Client: What are the two sequences?

Consultant: The target is the antitoxin of a RelE/RelB toxin-antitoxin system from Eubacteriales, possibly just one domain of it: MFMQDIMSATEVRKEWSTWVDRVVREKPLVVKRTHDYFVGISIEHLKKLLEPYKFEIEIDAEKSGAFVASLKGFDLVVSGQNKDEVRKAMAHELLEYAQDYFAEFDLYYKAPNRQEHFPYLLKVLLLNDTRELERLIA

The starting design is an 89-residue minibinder: SGLAREGYRRFREVRERILRRYPTREAEEMMLEGYIVLARGLKHGRSFSLQGLASERALAGMRDKEARRAILREIKRLLDELEEIKAAQ

Structure prediction before any mutation:
């Protein structure tokens, strides 16, 4: 691995405050275990990394005057009486799916068509409120 | 609950029958997607949707189109039966 400044898990435990400060204020840092690696990354940097993952909502009007919405690449479909209502309904469905996915991560992440959902759903779960989520799928 | 117990029991039987006839990784993957549809439908009390299973990505690696159609038909039949049971409750 070309990465410099790799610490062992034991070193991180001994230098916890320093390691945390560097991760939050400086850069992502790699930690080595016997057979694997993990990385510490600040929420700020993670949100930046996730910025390119964008949702594409598709809204269609039906004969009745109702609206149906779907998200491209997902199996989420909602309906409502107007565009604002369907966007709010989709935000709720997307959040629910993201929560299901992370509650049973091994199941969803290993599913053949769902691994690519991971960065999108992590992006959703890092939001603070539903208004942010509605803007994200606008 | 009784619907959830019955749904998972029936799904296991369908899965066993399908994989006995189509012992391929692609068939296992389709059954996994069917499981997710079932599990979410049971958890949230909503209609069981096959939209994810019909996705081109789920089916892109499956060269045997007759097997694909047979598997989708069996999963759809199961989900429709569970919808009928749910509606009767």
């Amino acid at each position: 691995m070309f990465m410099q400044d790799i610490m062992s898990a034991t070193e991180v435990r001994k230098e916890w405050s320093t390691w945390v400060d560097r991760v939050v204020r400086e850069k992502p840092l790699v930690v080595k275990r016997t057979h694997d690696y993990f990385v510490g990354i600040s929420i700020e940097h993670l949100k930046k990394l996730l910025e390119p993952y964008k949702f594409e909502i598709e809204i269609d009007a039906e004969k009745s005057g109702a609206f149906v919405a779907s998200l491209k690449g997902f199996d989420l479909v909602v309906s409502g009486q107007n565009k604002d209502e369907v966007r709010k309904a989709m935000a709720h469905e997307l959040l629910e799916y993201a929560q299901d996915y992370f509650a049973e991560f091994d199941l969803y992440y290993k599913a053949p068509n769902r691994q690519e959902h991971f960065p999108y759903l992590l992006k959703v779960l890092l939001l603070n409120d539903t208004r942010e989520l509605e803007r994200l799928i606008a | 609950s009784g619907l959830a117990r019955e749904g998972y029991r029936r799904f296991r039987e369908v899965r066993e029958r399908i994989l006995r006839r189509y012992p391929t990784r692609e068939a296992e993957e389709m059954m996994l997607e069917g499981y997710i549809v079932l599990a979410r439908g049971l958890k949230h009390g909503r209609s069981f949707s096959l939209q994810g299973l019909a996705s081109e990505r789920a089916l892109a690696g499956m060269r045997d189109k007759e097997a694909r159609r047979a598997i989708l038909r069996e999963i759809k039949r199961l989900l429709d039966e569970l919808e009928e049971i749910k509606a009767a409750q």

Client: Where do they meet?

Consultant: The binder's second helix lies along a target surface that runs from acidic Glu96 and Asp100, past Tyr97, Leu107 and Tyr108, to a loop spanning Ala111 to Arg114. The binder's following loop and third helix also make contacts. All structures and outcomes here are computed, not measured.

Client: What happens when the binder's Ile36 changes to Asp?

Consultant: Predicted binding is weaker. Ile36, in the second helix, rests against the target's Leu107, Tyr108 and Arg114, whereas the mutant has no reliable placement on the target. A short, charged side chain is probably a poor fit for that largely nonpolar patch.

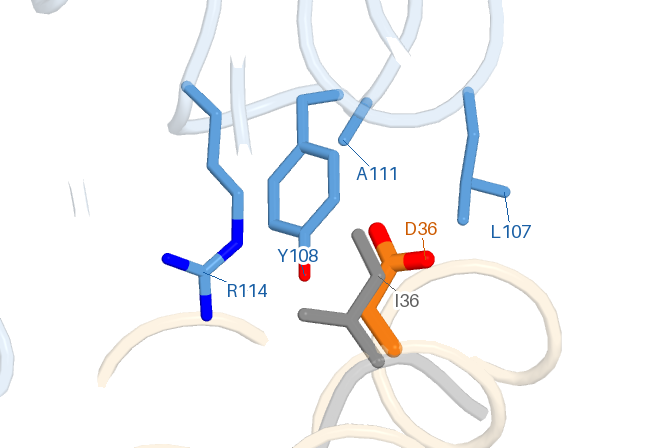
Ile36 to Asp near target Leu107, Tyr108 and Arg114, with the old side chain gray, the new one orange and target residues blue. Here and below, any dashes link polar atoms that lie close in one sampled model; the discussion ignores those that don't recur across predictions.

Client: What about Leu32 to Glu together with Ile36 to Met?

Consultant: The pair is predicted to be deleterious. Leu32, a turn before Ile36, covers the target's Leu107 and Ala111. The mutant's position is uncertain. Putting a charge against nonpolar groups may be costly, but neither change is tested alone.

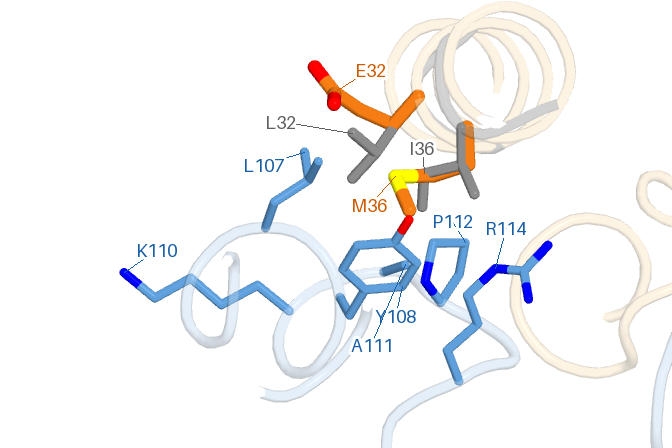
Leu32 to Glu and Ile36 to Met near target Leu107, Tyr108 and Ala111.

Client: And Arg40 to Asn?

Consultant: Binding is expected to weaken. From the second helix, Arg40 forms salt bridges with the target's Glu96 and Asp100 while lying against Tyr97 and Tyr108. Asn has neither the reach nor the charge, which may be why no dependable complex emerges.

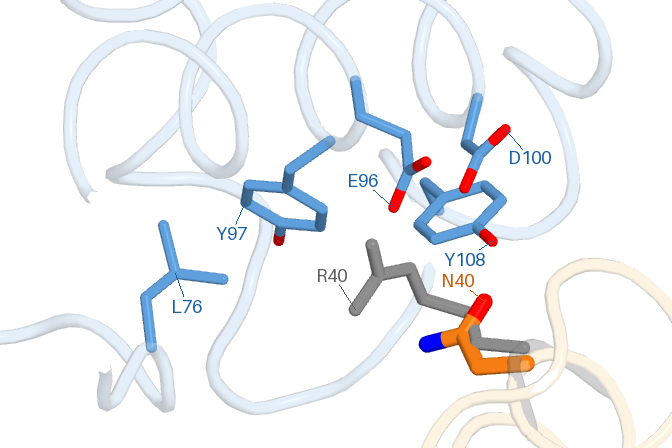
Arg40 to Asn near target Glu96, Tyr97, Asp100 and Tyr108.

Client: How does Arg46 to Gln fare?

Consultant: It is predicted to be deleterious. Arg46, in the loop after the second helix, pairs with the target's Glu93 and Glu96. The mutant's docking is unresolved. Gln can hydrogen bond but cannot form salt bridges, so the charge probably matters.

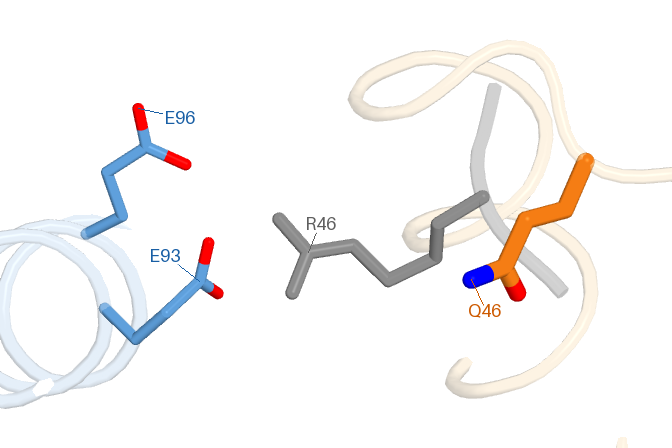
Arg46 to Gln beside target Glu93 and Glu96.

Client: What does His44 to Asn do?

Consultant: It weakens predicted binding. His44, at the end of the second helix, touches and hydrogen bonds to the target's Glu96 and Asp100. No trustworthy arrangement appears with Asn, which may be too short to stand in for the ring.

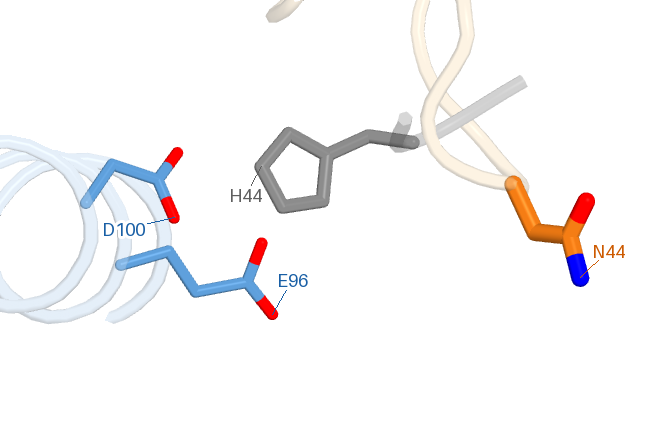
His44 to Asn beside target Glu96 and Asp100.

Client: And Glu33 to Lys?

Consultant: That change is predicted to be deleterious. Glu33, in the second helix, touches the target's Pro112, hydrogen bonds to the Asn113 backbone and forms a salt bridge with Arg114. The mutant cannot be placed reliably; plausibly, Lys and Arg114 repel each other.

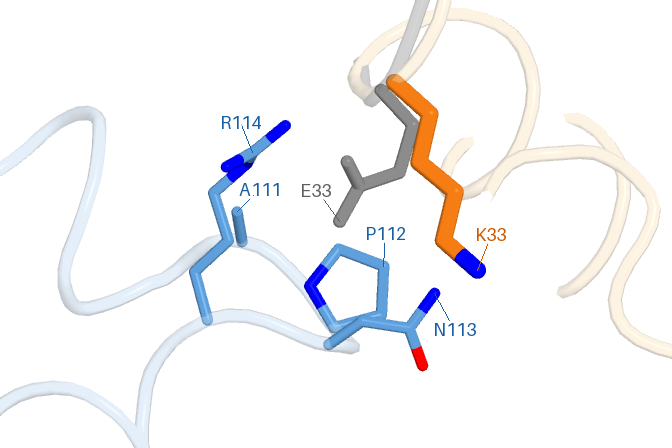
Glu33 to Lys near target Pro112, Asn113 and Arg114.

Client: What about His44 to Ser?

Consultant: Predicted binding is weaker, and the binder's position is again in doubt. Ser is smaller still than Asn and probably cannot span the target's Glu96 and Asp100 as His does.

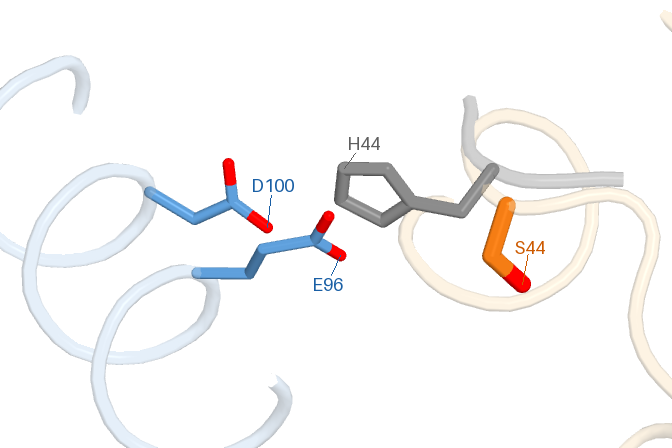
His44 to Ser beside target Glu96 and Asp100.

Client: How about Glu29 to Ile?

Consultant: It is predicted to be deleterious. Glu29, early in the second helix, leans on the target's Pro112. A nonpolar residue might seem suited to proline, yet the mutant finds no convincing fit. The contacts do not explain why.

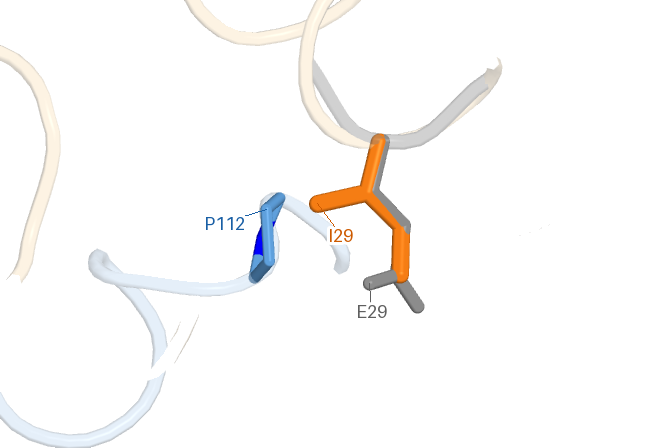
Glu29 to Ile beside target Pro112.

Client: And Glu29 to Tyr?

Consultant: Modelled binding is weaker, with no clear docking. Aromatic rings often stack on prolines such as the target's Pro112, but nothing supports that here. Both replacements remove a negative charge, which might matter, although Glu29 shows no salt bridge to the target. The starting design remains the best design so far.

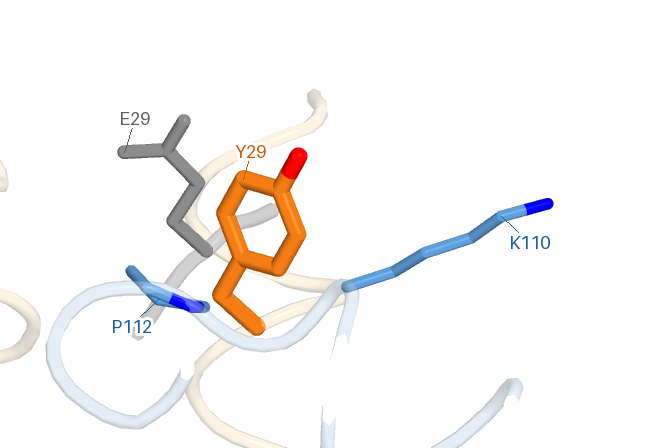
Glu29 to Tyr near target Lys110 and Pro112.

Client: What comes of Leu53 to Arg with Met62 to Phe?

Consultant: Predicted binding is much stronger, and this mutant becomes the best design so far. Neither old residue touches the target consistently. Arg53, in the third helix, now forms a salt bridge with the target's Glu62 and lies against Val68 and Val77. The binder's Phe62, in the following loop, meets target Pro112.

Other contacts shift too. The binder's Leu50 reaches target Val78, and its Arg57 leaves Glu116 for Ser70 and the Leu71 backbone, while binder Tyr35 and Ile36 lose touch with Leu107. A broader grip on the target's strands may explain the gain, but neither change can be credited alone.

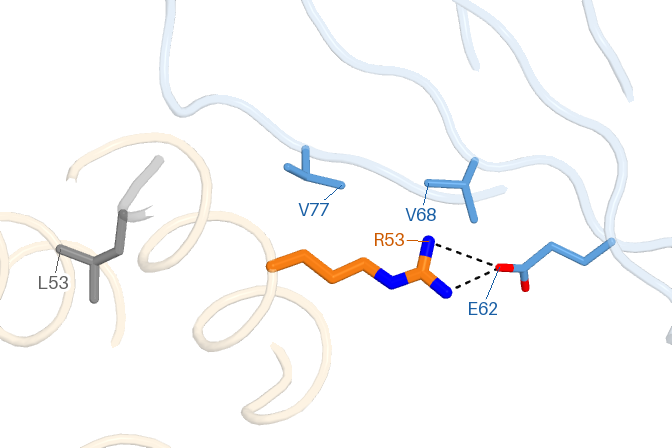
Leu53 to Arg near target Glu62, Val68 and Val77.

Client: With those carried forward, what does Leu50 to Lys do?

Consultant: It is predicted to be deleterious. Leu50, in the third helix, covers the target's Val77 and Val78. Lys trades this for a salt bridge with Glu93, and the binder's Arg53 loses hold of target Glu62 and Val77. The new ion pair apparently does not repay those losses.

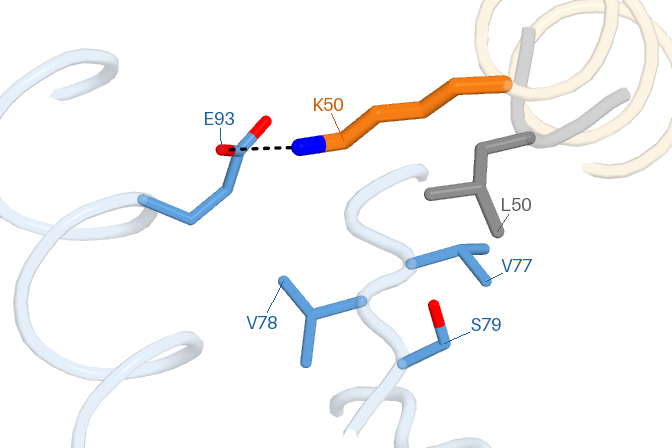
Leu50 to Lys near target Val77, Val78 and Glu93.

Client: What about His44 to Gly with Phe62 to Thr?

Consultant: Predicted binding is much weaker. Gly44 gives up the hydrogen bonds to the target's Glu96 and Asp100, and Thr62 no longer reaches Pro112. Gly can also destabilize a helix. Both positions drop out of the interface, so the cost cannot be apportioned.

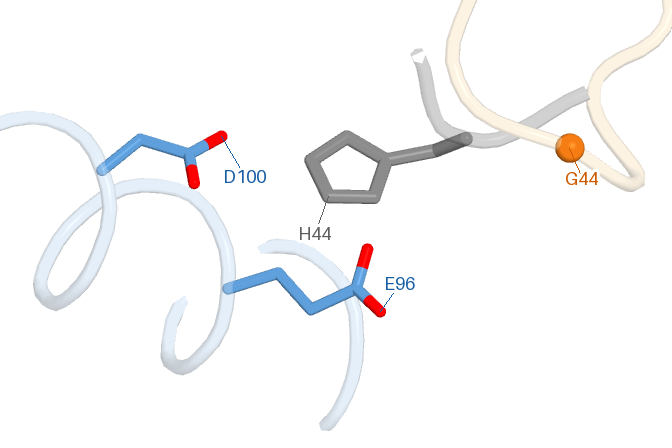
His44 to Gly beside target Glu96 and Asp100.

Client: And Arg12 to Glu?

Consultant: It is predicted to be neutral, and is not kept. Position 12 is in the binder's first helix, where neither residue has lasting contact with the target. That probably explains why even a charge reversal is tolerated.

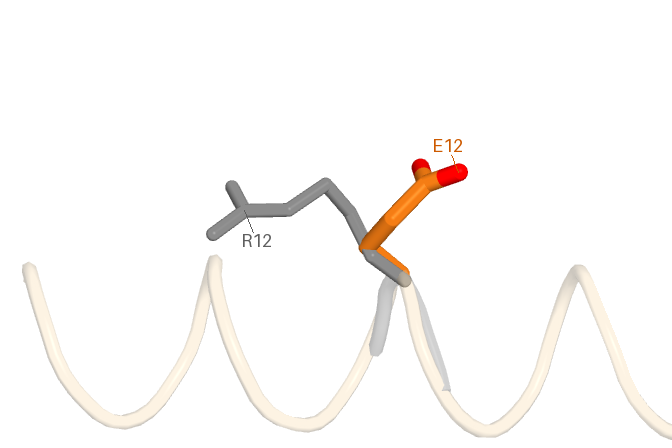
Arg12 to Glu, with no target residue close enough to draw.

Client: How does Glu33 to Ile with Arg40 to Ser fare?

Consultant: Together they are predicted to be strongly deleterious, leaving no credible complex. Ile cannot make Glu33's polar bonds to the target's Asn113 and Arg114. Ser lacks the length and charge with which Arg40 now engages Glu93, Glu96 and Asp100. Either change could be responsible.

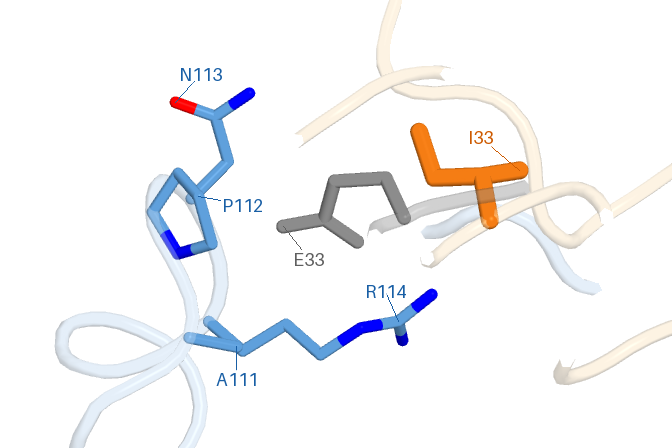
Glu33 to Ile near target Pro112, Asn113 and Arg114.

Client: What about His44 to Tyr with Leu50 to Gln?

Consultant: Binding is expected to be weaker. Tyr44 touches the target's Glu96 and Asp100 and hydrogen bonds to Asp100, but lacks the His bond to Glu96. Gln50 keeps contact with Val77 and loses Val78. Both losses could contribute, and this mutant does not separate them.

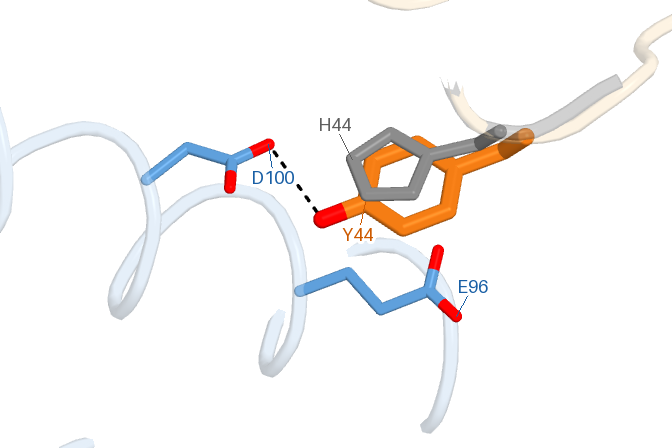
His44 to Tyr beside target Glu96 and Asp100.

Client: And Arg40 to Met?

Consultant: Predicted binding is far weaker, and the binder has no well-defined placement. Met is long and could in principle lie against the target's Tyr97 and Tyr108, but it cannot pair with the acidic residues. Taken with the Asn mutant, this suggests that position 40 needs its positive charge.

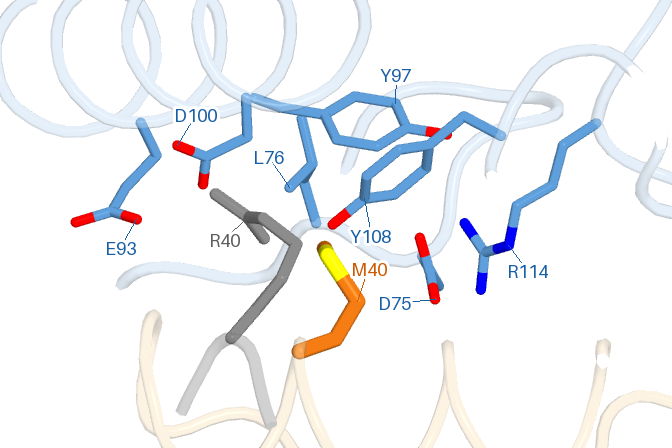
Arg40 to Met near target Glu93, Tyr97, Asp100 and Tyr108.

Client: What does Glu33 to Asn do?

Consultant: It is predicted to be beneficial, giving a new best design so far. Asn33 still touches the target's Pro112, hydrogen bonds to that residue's backbone instead of Asn113's, and replaces the Arg114 salt bridge with a hydrogen bond. The binder's Arg46 also gains a hydrogen bond to the target's Val77 backbone, and its Arg40 and Arg57 add contact with Asp100 and Val77, respectively.

So position 33 does not need a negative charge. A short amide that both donates and accepts hydrogen bonds seems to suit this loop better than Glu or Lys.

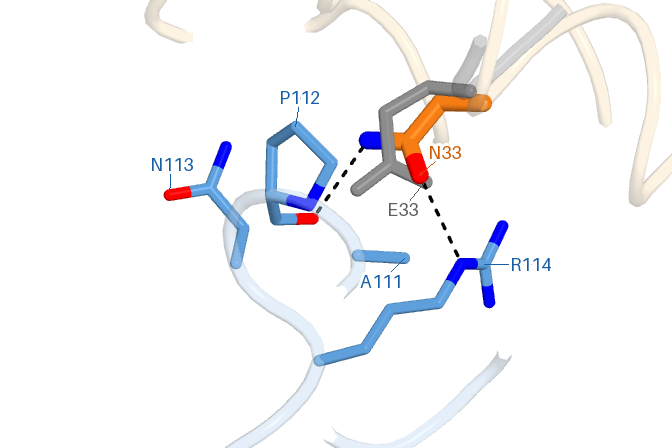
Glu33 to Asn near target Pro112, Asn113 and Arg114.

Client: With Asn33 kept, what about Ala58 to Leu?

Consultant: Predicted binding is much weaker. Ala58, in the third helix, sits against the target's Asp75. Leu keeps that contact, reaches Arg114 and makes a backbone hydrogen bond to Asn113. However, the binder's Leu32 and Asn33 no longer rest on target Pro112, and its Arg40 fits less closely against Asp100. The extra bulk probably nudges the second helix out of place.

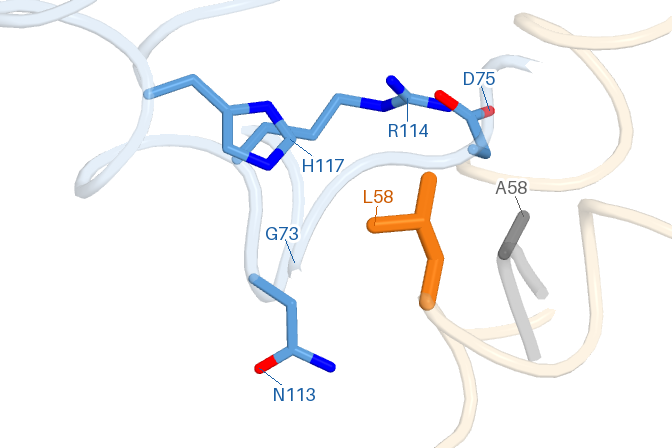
Ala58 to Leu near target Asp75, Asn113 and Arg114.

Client: Which design is best overall?

Consultant: The one carrying Leu53 to Arg, Met62 to Phe and Glu33 to Asn. Its predicted binding is much stronger than the starting design's, and its interface is modelled with confidence: SGLAREGYRRFREVRERILRRYPTREAEEMMLNGYIVLARGLKHGRSFSLQGRASERALAGFRDKEARRAILREIKRLLDELEEIKAAQ

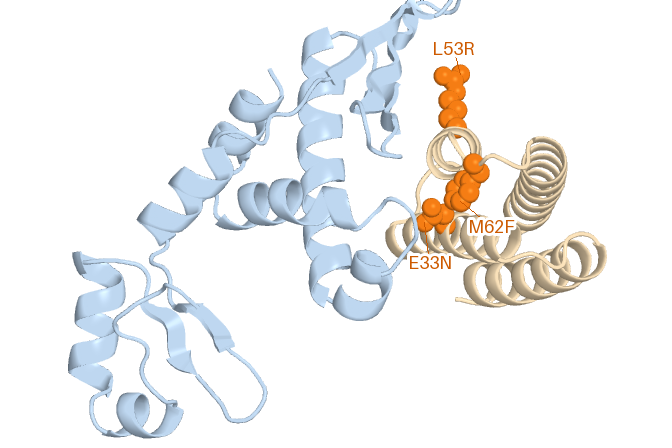
The final complex, with the target pale blue, the binder pale orange and side chains that differ from the start as orange spheres.

Client: What does this target want from a binder?

Consultant: The predictions favor positive charge and hydrogen bond donors facing the target's acidic patch of Glu93, Glu96 and Asp100. That means binder Arg40, Arg46 and His44, with Lys43 also pairing there, though untested. They favor nonpolar Ile36 against target Tyr108 and Leu50 over Val77 and Val78. At the target's Pro112 loop, they favor binder Asn33, with Glu29 and Leu32 retained. Binder Arg53 reaching target Glu62 and binder Phe62 against Pro112 are favored as a pair, with Arg57 lying along the target's strands.

The changes to avoid, on these predictions, are removing the charge at binder position 40 or 46, shrinking His44, adding charge at 36 or 50, placing Lys at 33, using Ile or Tyr at 29, and crowding position 58, where small Ala is preferred to Leu.